Side-chain substitutions in a minibinder against a DUF4440 domain-containing protein

The starting design was a 94-residue minibinder modelled against a DUF4440 domain-containing protein from Cytophagales. It lay with its strands and neighboring loops against a largely nonpolar patch, formed by a target helix and the loops nearby.

Target sequence: MPTTATSIRDEIRRANDTFEASFARGDSAAIARLYTDGGVVLPTGMEPIQGTAGIQAFWQGAMEMGIKQVKLKTREVEELEDTAIELGNYTLFAGNGQQIDQGKYMVVWKEQGGHWKLHQDIWNTNIPAAS

Starting design: SLEQARRIVKEIIRQLAERLGRPEDVEELNRLADEEFAKLPDEPRPYVVEIKIGGKAFKFLQFPDKDGNYSPLALIFPVPADNVLSVKVRPVKN

This is the structural model for those sequences.
């Protein structure tokens, strides 16, 4: 099949589809492979977690806490040569289908080995703290 | 260290009991937490923690840094549960 030109938005959507599908089947290794080798996640309440092994362990832990489904919705993408910045919203669901979190994220994407990958990934909830 | 992780869990127990108006549950939950941590190998690895109090289960992830110091929680979300008090601490699968 001849290849049509692929926009960065299409590549980001494909990677996010893979993230969602991998999360739903409990495949933290597949999720970690979506990040660059030096990739970092920046979760609330933790120091940054850098590198494939740490990122895999983080998402594995998220799954084992009971998060069973992630939905990602891209809002904006800004492409800057070898870098893209995605702004989006996420929703998390438990195993009974209950929505347990909703928030926003920003991902810095970099090209590695001919593929756009997550390089820096930060998010925080829209749900106010119960204090 | 596991000692630090254990202290964090006990502080969370105290805060949950206060919020739920159940200060009488703290002593038993602290005892259960001590039992769970006593079963763990003393190595820096991520742990999933579940605390059941007041008919709800509260889950969070404790993640160690390079030096083995544990951070506070990344995520707490309550789900309905039975009324049995419990604390469970398990390593994240490799």
């Amino acid at each position: 099949m001849p290849t049509t030109a692929t926009s960065i938005r299409d590549e980001i959507r494909r990677a996010n589809d893979t993230f969602e599908a991998s999360f739903a089947r409990g495949d933290s290794a597949a999720i970690a492979r979506l990040y660059t080798d030096g990739g970092v996640v920046l979760p609330t309440g933790m120091e940054p977690i850098q590198g494939t092994a740490g990122i895999q362990a983080f998402w594995q832990g998220a799954m084992e806490m009971g998060i069973k489904q992630v939905k990602l919705k891209t809002r904006e993408v800004e492409e800057l040569e070898d870098t893209a910045i995605e702004l989006g919203n996420y929703t998390l669901f438990a195993g009974n289908g209950q929505q347990i979190d909703q928030g926003k994220y920003m991902v810095v994407w970099k090209e590695q080995g001919g593929h756009w990958k997550l390089h820096q990934d930060i998010w925080n909830t829209n749900i106010p703290a119960a204090s | 260290s596991l000692e630090q992780a254990r202290r964090i869990v006990k502080e969370i127990i105290r805060q949950l009991a206060e919020r739920l108006g159940r200060p009488e549950d703290v002593e038993e939950l602290n005892r259960l937490a001590d039992e769970e941590f006593a079963k763990l190998p003393d190595e820096p690895r991520p742990y999933v923690v579940e605390i059941k109090i007041g008919g709800k289960a509260f889950k969070f992830l404790q993640f160690p840094d390079k030096d083995g110091n544990y951070s506070p929680l990344a995520l707490i979300f309550p789900v309905p549960a039975d009324n049995v008090l419990s604390v469970k601490v398990r390593p994240v699968k490799n």

At the center, binder Leu61 rested on target Met46, Phe58, Gly61 and Met65, beside binder Phe63, which covered target Met46, Ile49, Ala57 and Phe58. Along the helix, binder Val92 met target Gln60 and Gly61, Val48 met target Glu64 and Met65, and Lys59 also lay against that methionine. Binder Lys93 leaned on target Glu64 and hydrogen-bonded to it through the backbone. From the binder's third strand, Leu75 reached target Ile67, and Phe77 reached target Gly66 and Ile100.

All structures and outcomes here were computed, and none was measured in an experiment. Every substitution was in the binder, and each variant was compared with its parent, the best design up to that point.

1. Tyr47His, Gln62Pro, Leu73Glu and Leu75Lys together were strongly disfavored by the calculation. The variant could not be placed reliably on the target. In the parent, Leu75 had lain against target Ile67 and Leu73 had grazed target Thr44 and Gly45, while the other two residues made no lasting contact. Charges beside a nonpolar surface may have been costly, and proline, lacking a backbone NH, may have disturbed the second strand. These effects could not be separated.

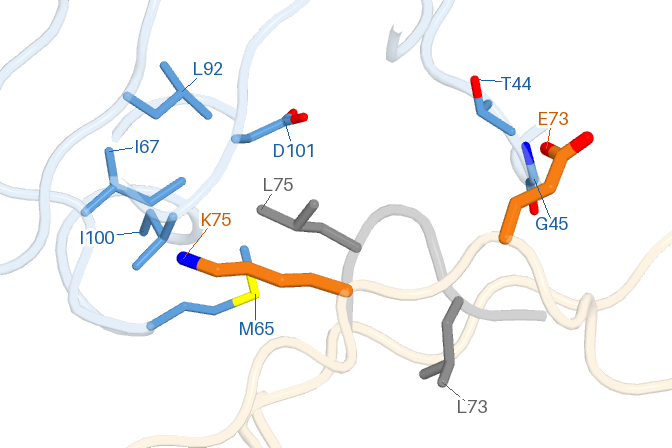
Leu75Lys and Leu73Glu, overlaid on the parent's pose near target Thr44, Gly45 and Ile67, with old side chains in gray, new ones in orange and target residues in blue. Here and below, any dashes link polar atoms that lie close in one sampled model; the text counts only contacts that most of the models share.

2. With Lys39Ala, Val48Ile, Lys59Phe and Ser71Thr, computed binding fell sharply. No dependable complex emerged. Lys39, in the second helix, had no regular contact, and loop residue Ser71 only brushed target Gly45 and Met46. Val48 and Lys59, however, both bore on target Met65 from the binder's strands. Adding bulk at both may have crowded that methionine, although neither change was tested alone.

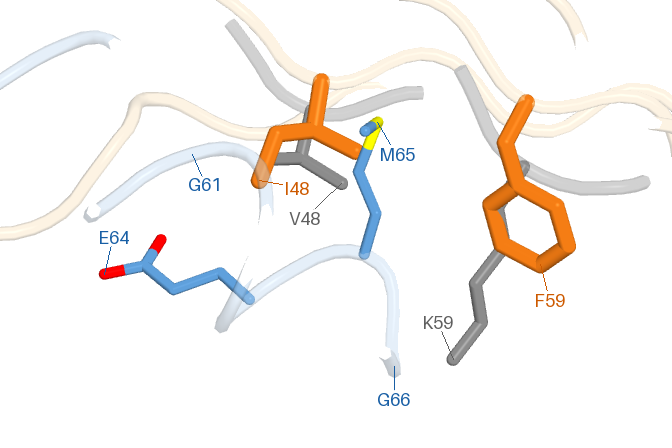
Val48Ile and Lys59Phe beside target Glu64 and Met65.

3. Val92Ala alone was expected to give a much weaker binder. This loop valine had sat against Gln60 and Gly61 of the target helix, and without it the model found no convincing binding mode. Glycine leaves a shallow depression in a helix surface that a partner's side chain can fill. Alanine was probably too short to do so.

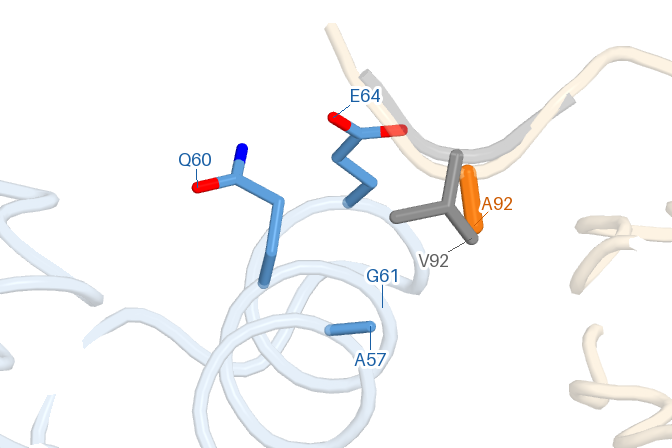
Val92Ala, superimposed on the parent's pose, with target Ala57, Gln60, Gly61 and Glu64.

4. The calculation strongly disfavored Phe77Met with Val92Leu. The binder's position became uncertain. The pair replaced the ring that lay on target Gly66 and Ile100 with a flexible chain, and lengthened the residue facing target Gln60 and Gly61. Position 92 may have needed valine's particular shape, but the loss of the ring could equally have been responsible.

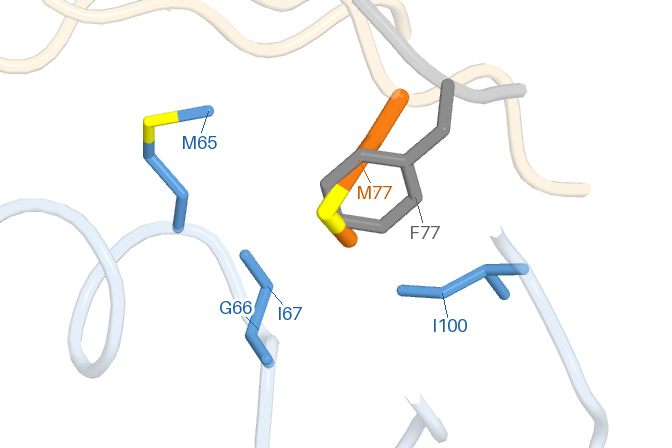
Phe77Met with target Met65, Gly66, Ile67 and Ile100.

5. Computed binding went far down with Val48Met and Lys93Asn. Both original residues had touched target Glu64, Val48 from the first strand and Lys93 from a loop, and Val48 had also met target Met65. The variant gave no trustworthy arrangement in which to examine new contacts. Altering both neighbors of the glutamate may have unsettled this end of the interface.

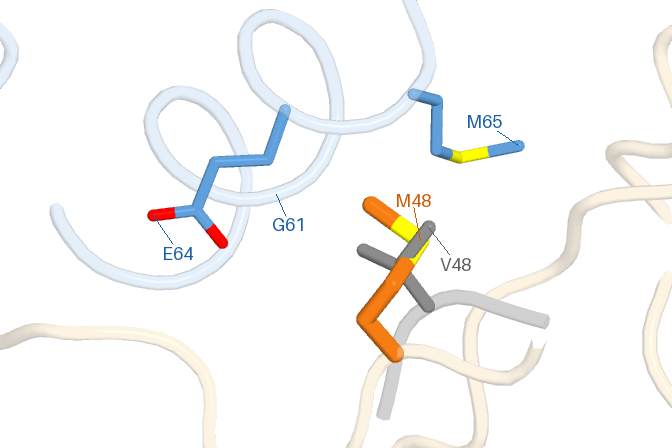
Val48Met near target Gly61, Glu64 and Met65.

6. Leu61Met with Pro91Tyr was favored by the calculation and became the parent. In the second strand, Met61 kept leucine's contacts with target Phe58, Gly61 and Met65, though not with target Met46. Tyr91, in the fourth strand, only skimmed target Glu64, as proline had, and binder Phe77 lost its contact with target Gly66. The contacts therefore did not explain the gain. Flexible methionine may have fitted the center more comfortably, or removing proline may have helped the strand.

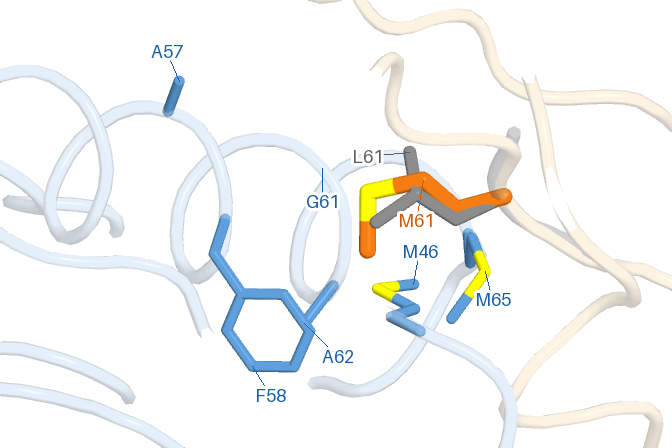
Leu61Met among target Met46, Phe58, Gly61 and Met65.

7. Leu75Gln raised computed binding and was carried forward. In this parent, the third-strand leucine made only slight contact, with target Asp101. Glutamine lightly touched target Thr44, Asp101 and Thr125. A neutral amide plausibly suited these polar neighbors better than a hydrocarbon did, although no hydrogen bond was seen.

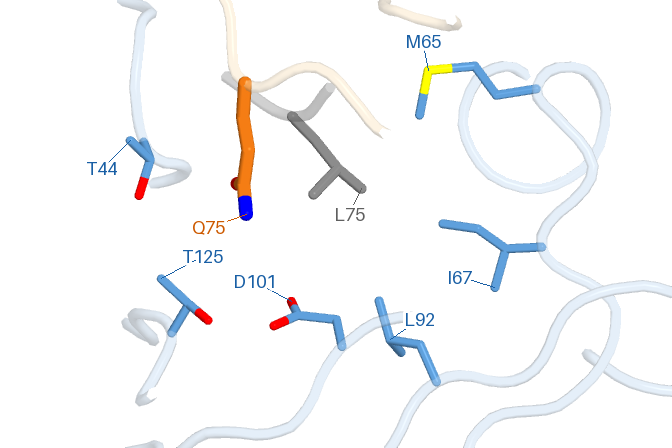
Leu75Gln with target Thr44, Ile67, Asp101 and Thr125.

8. The variant combining Phe60Asn, Gln62Met, Leu73Met and Val92Ala was expected to be a far weaker binder. It had no well-defined place on the target. Phe60 had only grazed target Met65, and Gln62 and Leu73 target Gly45, whereas Val92 had fitted against target Ala57, Gln60 and Gly61. Val92Ala was the likeliest cause, having been so damaging alone in variant 3, but the others may have contributed.

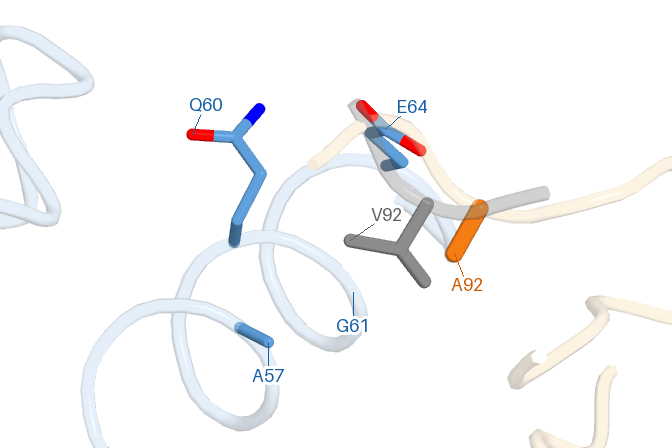
Val92Ala opposite target Ala57, Gln60 and Gly61.

9. Computed binding went up with Val48His, Phe58His, Ile76Met and Val79Ile, and all four entered the parent. Val48 had lain on target Gly61 and Met65. His48 kept the methionine contact while touching and hydrogen-bonding to target Glu64, as suits a ring with both a flat face and a polar edge. Binder positions 58 and 76 made no persistent contact before or after, and Ile79 added a light touch on target Ala94 to that on Ile100. Elsewhere, binder Pro80 settled against target Gln98, while binder Arg90 lost its salt bridge and hydrogen bond to target Glu64. The histidine's new bond offered a plausible explanation, but its share was not isolated.

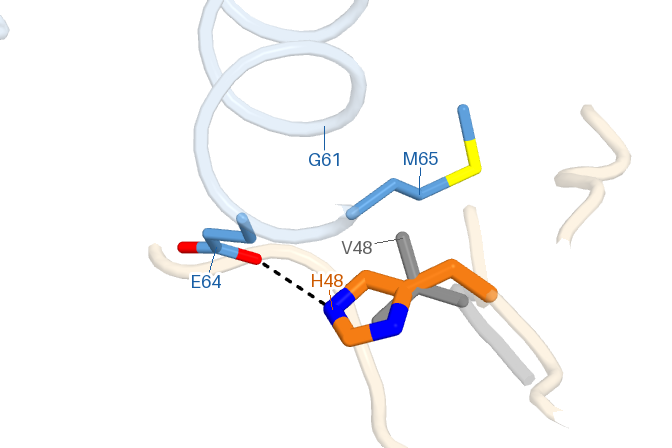
Val48His with target Gly61, Glu64 and Met65.

10. Pro78Ser was expected to give a stronger binder and was retained. Neither residue at this third-strand position made steady contact with the target. Its neighbor Phe77, however, gained contacts with target Ile67 and Ile100, while binder Met61 lost one with target Ala62. Releasing proline's constraint on the backbone may have let the adjacent ring seat better.

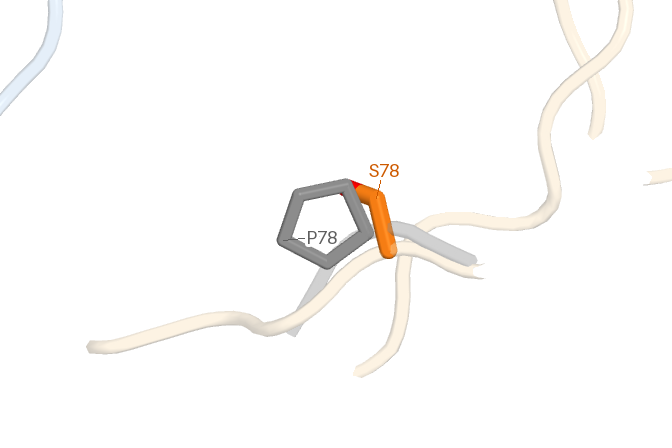
Pro78Ser, with no target residue close enough to be drawn.

11. Leu73Met left computed binding essentially unchanged, and the parent was kept. Both side chains merely brushed target Gly45 from a binder loop. This peripheral position apparently made little distinction between two nonpolar residues of similar size.

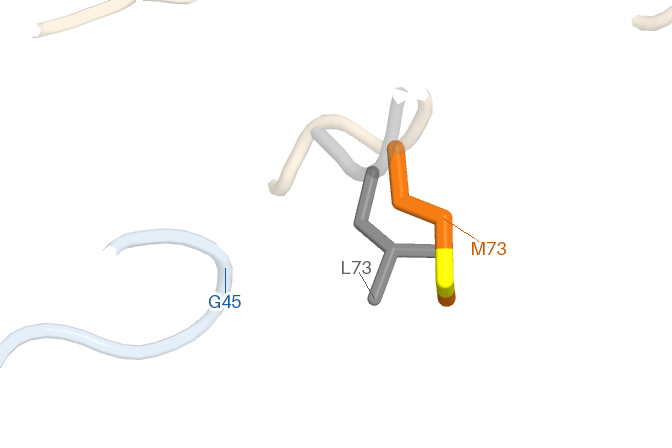
Leu73Met next to target Gly45.

12. Pro46Gly, Leu73Phe, Phe77His and Ser78Gln were, as a set, heavily disfavored by the calculation. Phe77 had pressed against target Met65, Ile67 and Ile100, but His77 scarcely reached them. Binder position 46 lost its faint contact with target Ala57, position 73 still grazed target Gly45, and position 78 remained out of contact. New contacts of binder Met61 with target Ala62 and binder Asp65 with target Glu47 did not compensate. A smaller, polar ring in a hydrophobic cluster was the most evident liability, though it was not tested alone.

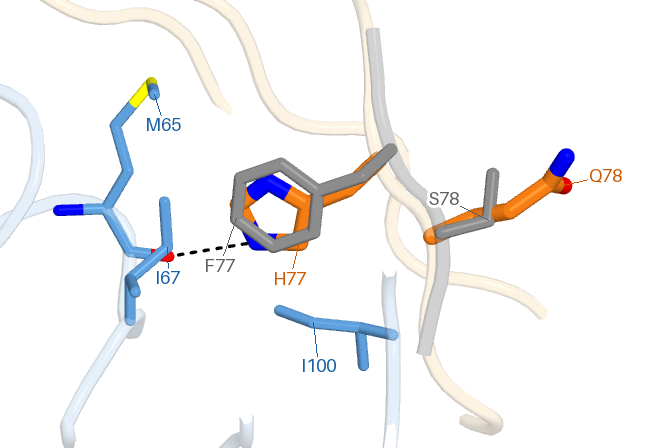
Phe77His and Ser78Gln near target Met65, Ile67 and Ile100.

13. Computed binding went down with Lys93Asn. Asparagine preserved both the backbone hydrogen bond and the packing against target Glu64, and even added a hydrogen bond to it. Meanwhile, binder Phe63 lost contact with target Met46. That loss, or the removal of a positive charge near the glutamate, may have outweighed the extra bond. The same substitution had been part of the disfavored variant 5.

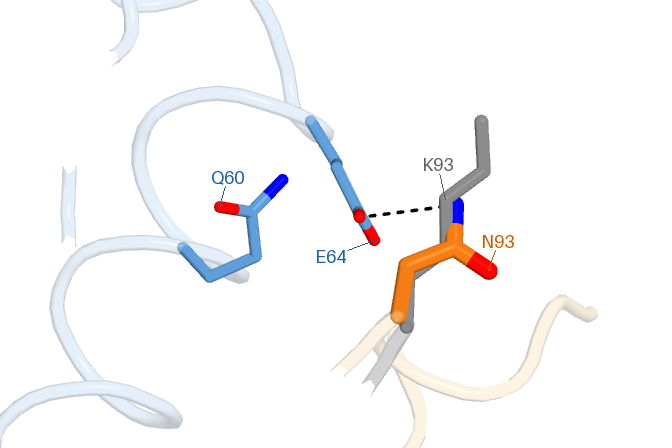
Lys93Asn beside target Gln60 and Glu64.

14. Ala5Leu with Arg22Lys was expected to make a much weaker binder. Neither position, one in the first helix and one in a loop, had a lasting target contact in either design. The only difference noted at the interface was that binder Met61 reached target Ala62. The contacts left so large a drop unexplained.

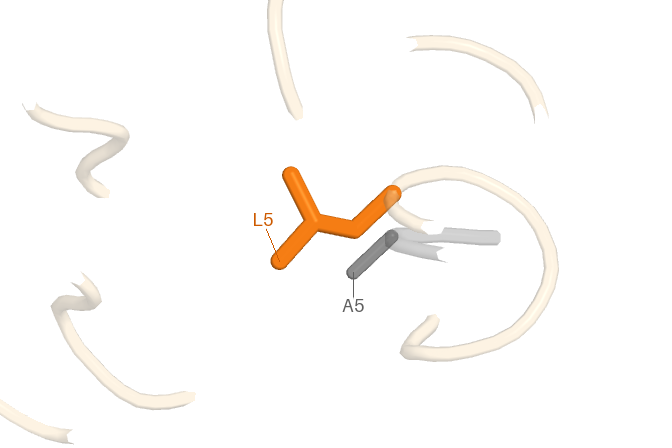
Ala5Leu, with no target residue within drawing range.

15. The calculation disfavored Lys59His with Phe77Trp. Tryptophan met the same target residues as phenylalanine, namely Met65, Ile67 and Ile100, so the larger ring found no new partners. His59 still lay against target Met65 but lacked the hydrogen bond that lysine had made to its backbone. Lysine's long chain and terminal amine may have been needed to do both jobs, although a poorer fit of tryptophan could not be excluded.

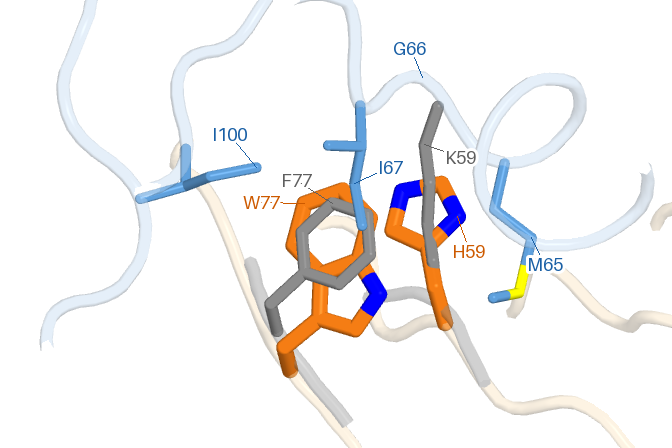
Phe77Trp and Lys59His with target Met65, Gly66, Ile67 and Ile100.

16. With Pro46Met and Lys59Ser, computed binding dropped steeply. The model could not settle on a complex. Binder Pro46 had only skimmed target Ala57, while Lys59 had both lain along target Met65 and bonded to its backbone. Serine was probably too short to replace lysine, and losing proline may also have loosened the binder's loop.

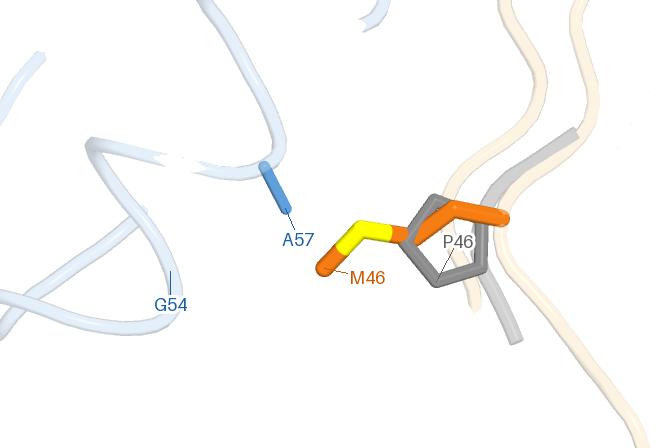
Pro46Met, laid onto the parent's pose, near target Gly54 and Ala57.

17. Ile12Lys with Gln62Asp was favored by the calculation and became the parent. Position 12, in the first helix, stayed clear of the target, and Asp62, in the second strand, gave up glutamine's light touch on target Gly45. The new contacts arose in the third strand, where Ala74 met target Gly45 and Met46, and Met76 met target Phe58. Binder Gln75 lost its packing against target Thr44. The benefit thus seemed indirect, perhaps from a closer seating of that strand, and could not be assigned to either substitution.

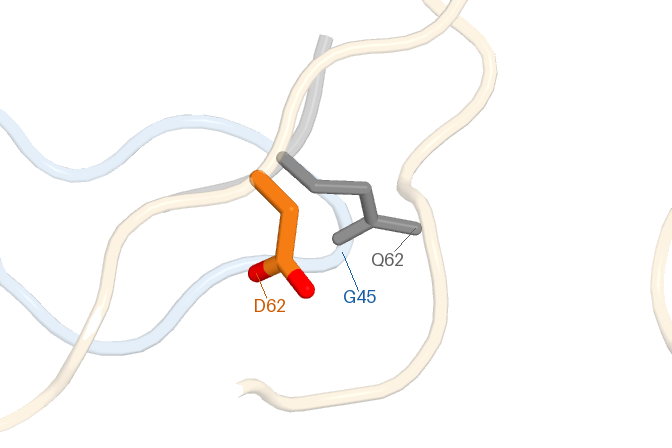
Gln62Asp near target Gly45.

18. His48Ser with Met61Asn was expected to yield a far weaker binder. No reliable bound structure was obtained. His48 had hydrogen-bonded to target Glu64 and touched target Met65, while Met61 had filled the space among target Met46, Phe58, Gly61 and Met65. Short polar side chains probably left both places underfilled, and an amide would be poorly suited to the nonpolar center.

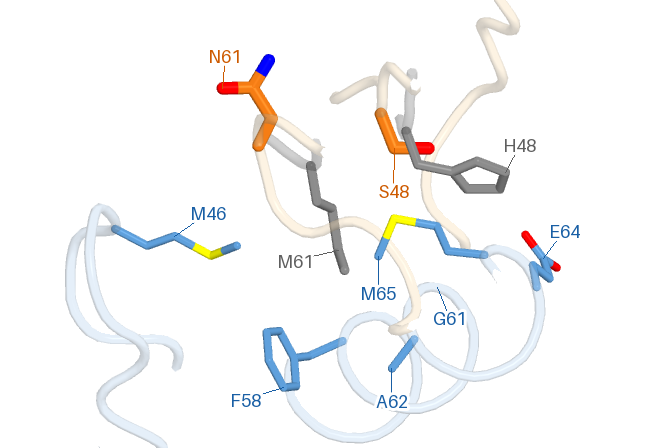
Met61Asn and His48Ser, overlaid on the parent's pose, with target Met46, Phe58, Gly61, Glu64 and Met65.

The best design overall was variant 17, which carried Ile12Lys, Val48His, Phe58His, Leu61Met, Gln62Asp, Leu75Gln, Ile76Met, Pro78Ser, Val79Ile and Pro91Tyr. Its interface was predicted with confidence, and it was expected to be a much stronger binder than the starting design.

Final design: SLEQARRIVKEKIRQLAERLGRPEDVEELNRLADEEFAKLPDEPRPYHVEIKIGGKAHKFMDFPDKDGNYSPLAQMFSIPADNVLSVKVRYVKN

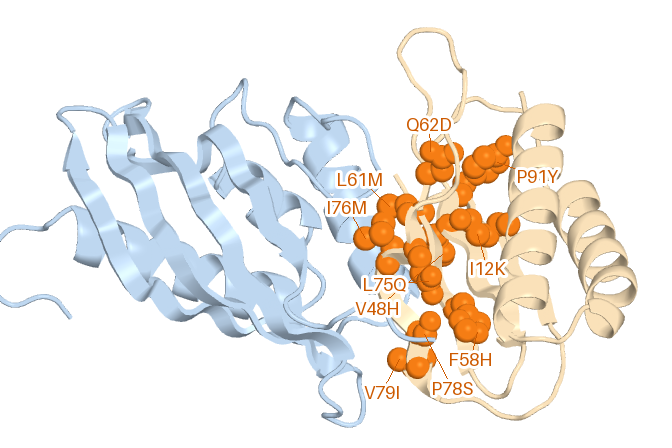
The whole final complex, with the target in pale blue, the binder in pale orange and the side chains that differ from the start as orange spheres.

Taken together, the predictions favored a binder that covered the target's Met46, Phe58 and Met65 with nonpolar side chains. Binder Met61 formed the center, supported by Phe63, which was never varied, and by Ala74 and Met76. Phenylalanine at binder position 77 suited the cluster of target Met65, Ile67 and Ile100, with Ile79 alongside, and compact Val92 fitted the target helix at Gly61.

Around this core, the predictions favored side chains that could both pack and make polar contacts: binder His48 and Lys93 at target Glu64, and binder Lys59 at target Met65. Single substitutions also supported glutamine over leucine at binder position 75 and serine over proline at 78.

The clearest changes to avoid were shortening Val92 to alanine and replacing Lys93 with asparagine. Evidence from combined substitutions also argued against a short polar residue at position 61 and against replacing Lys59 or Phe77. An extra hydrogen bond did not guarantee better computed binding, and positions away from the interface could not be assumed to be neutral.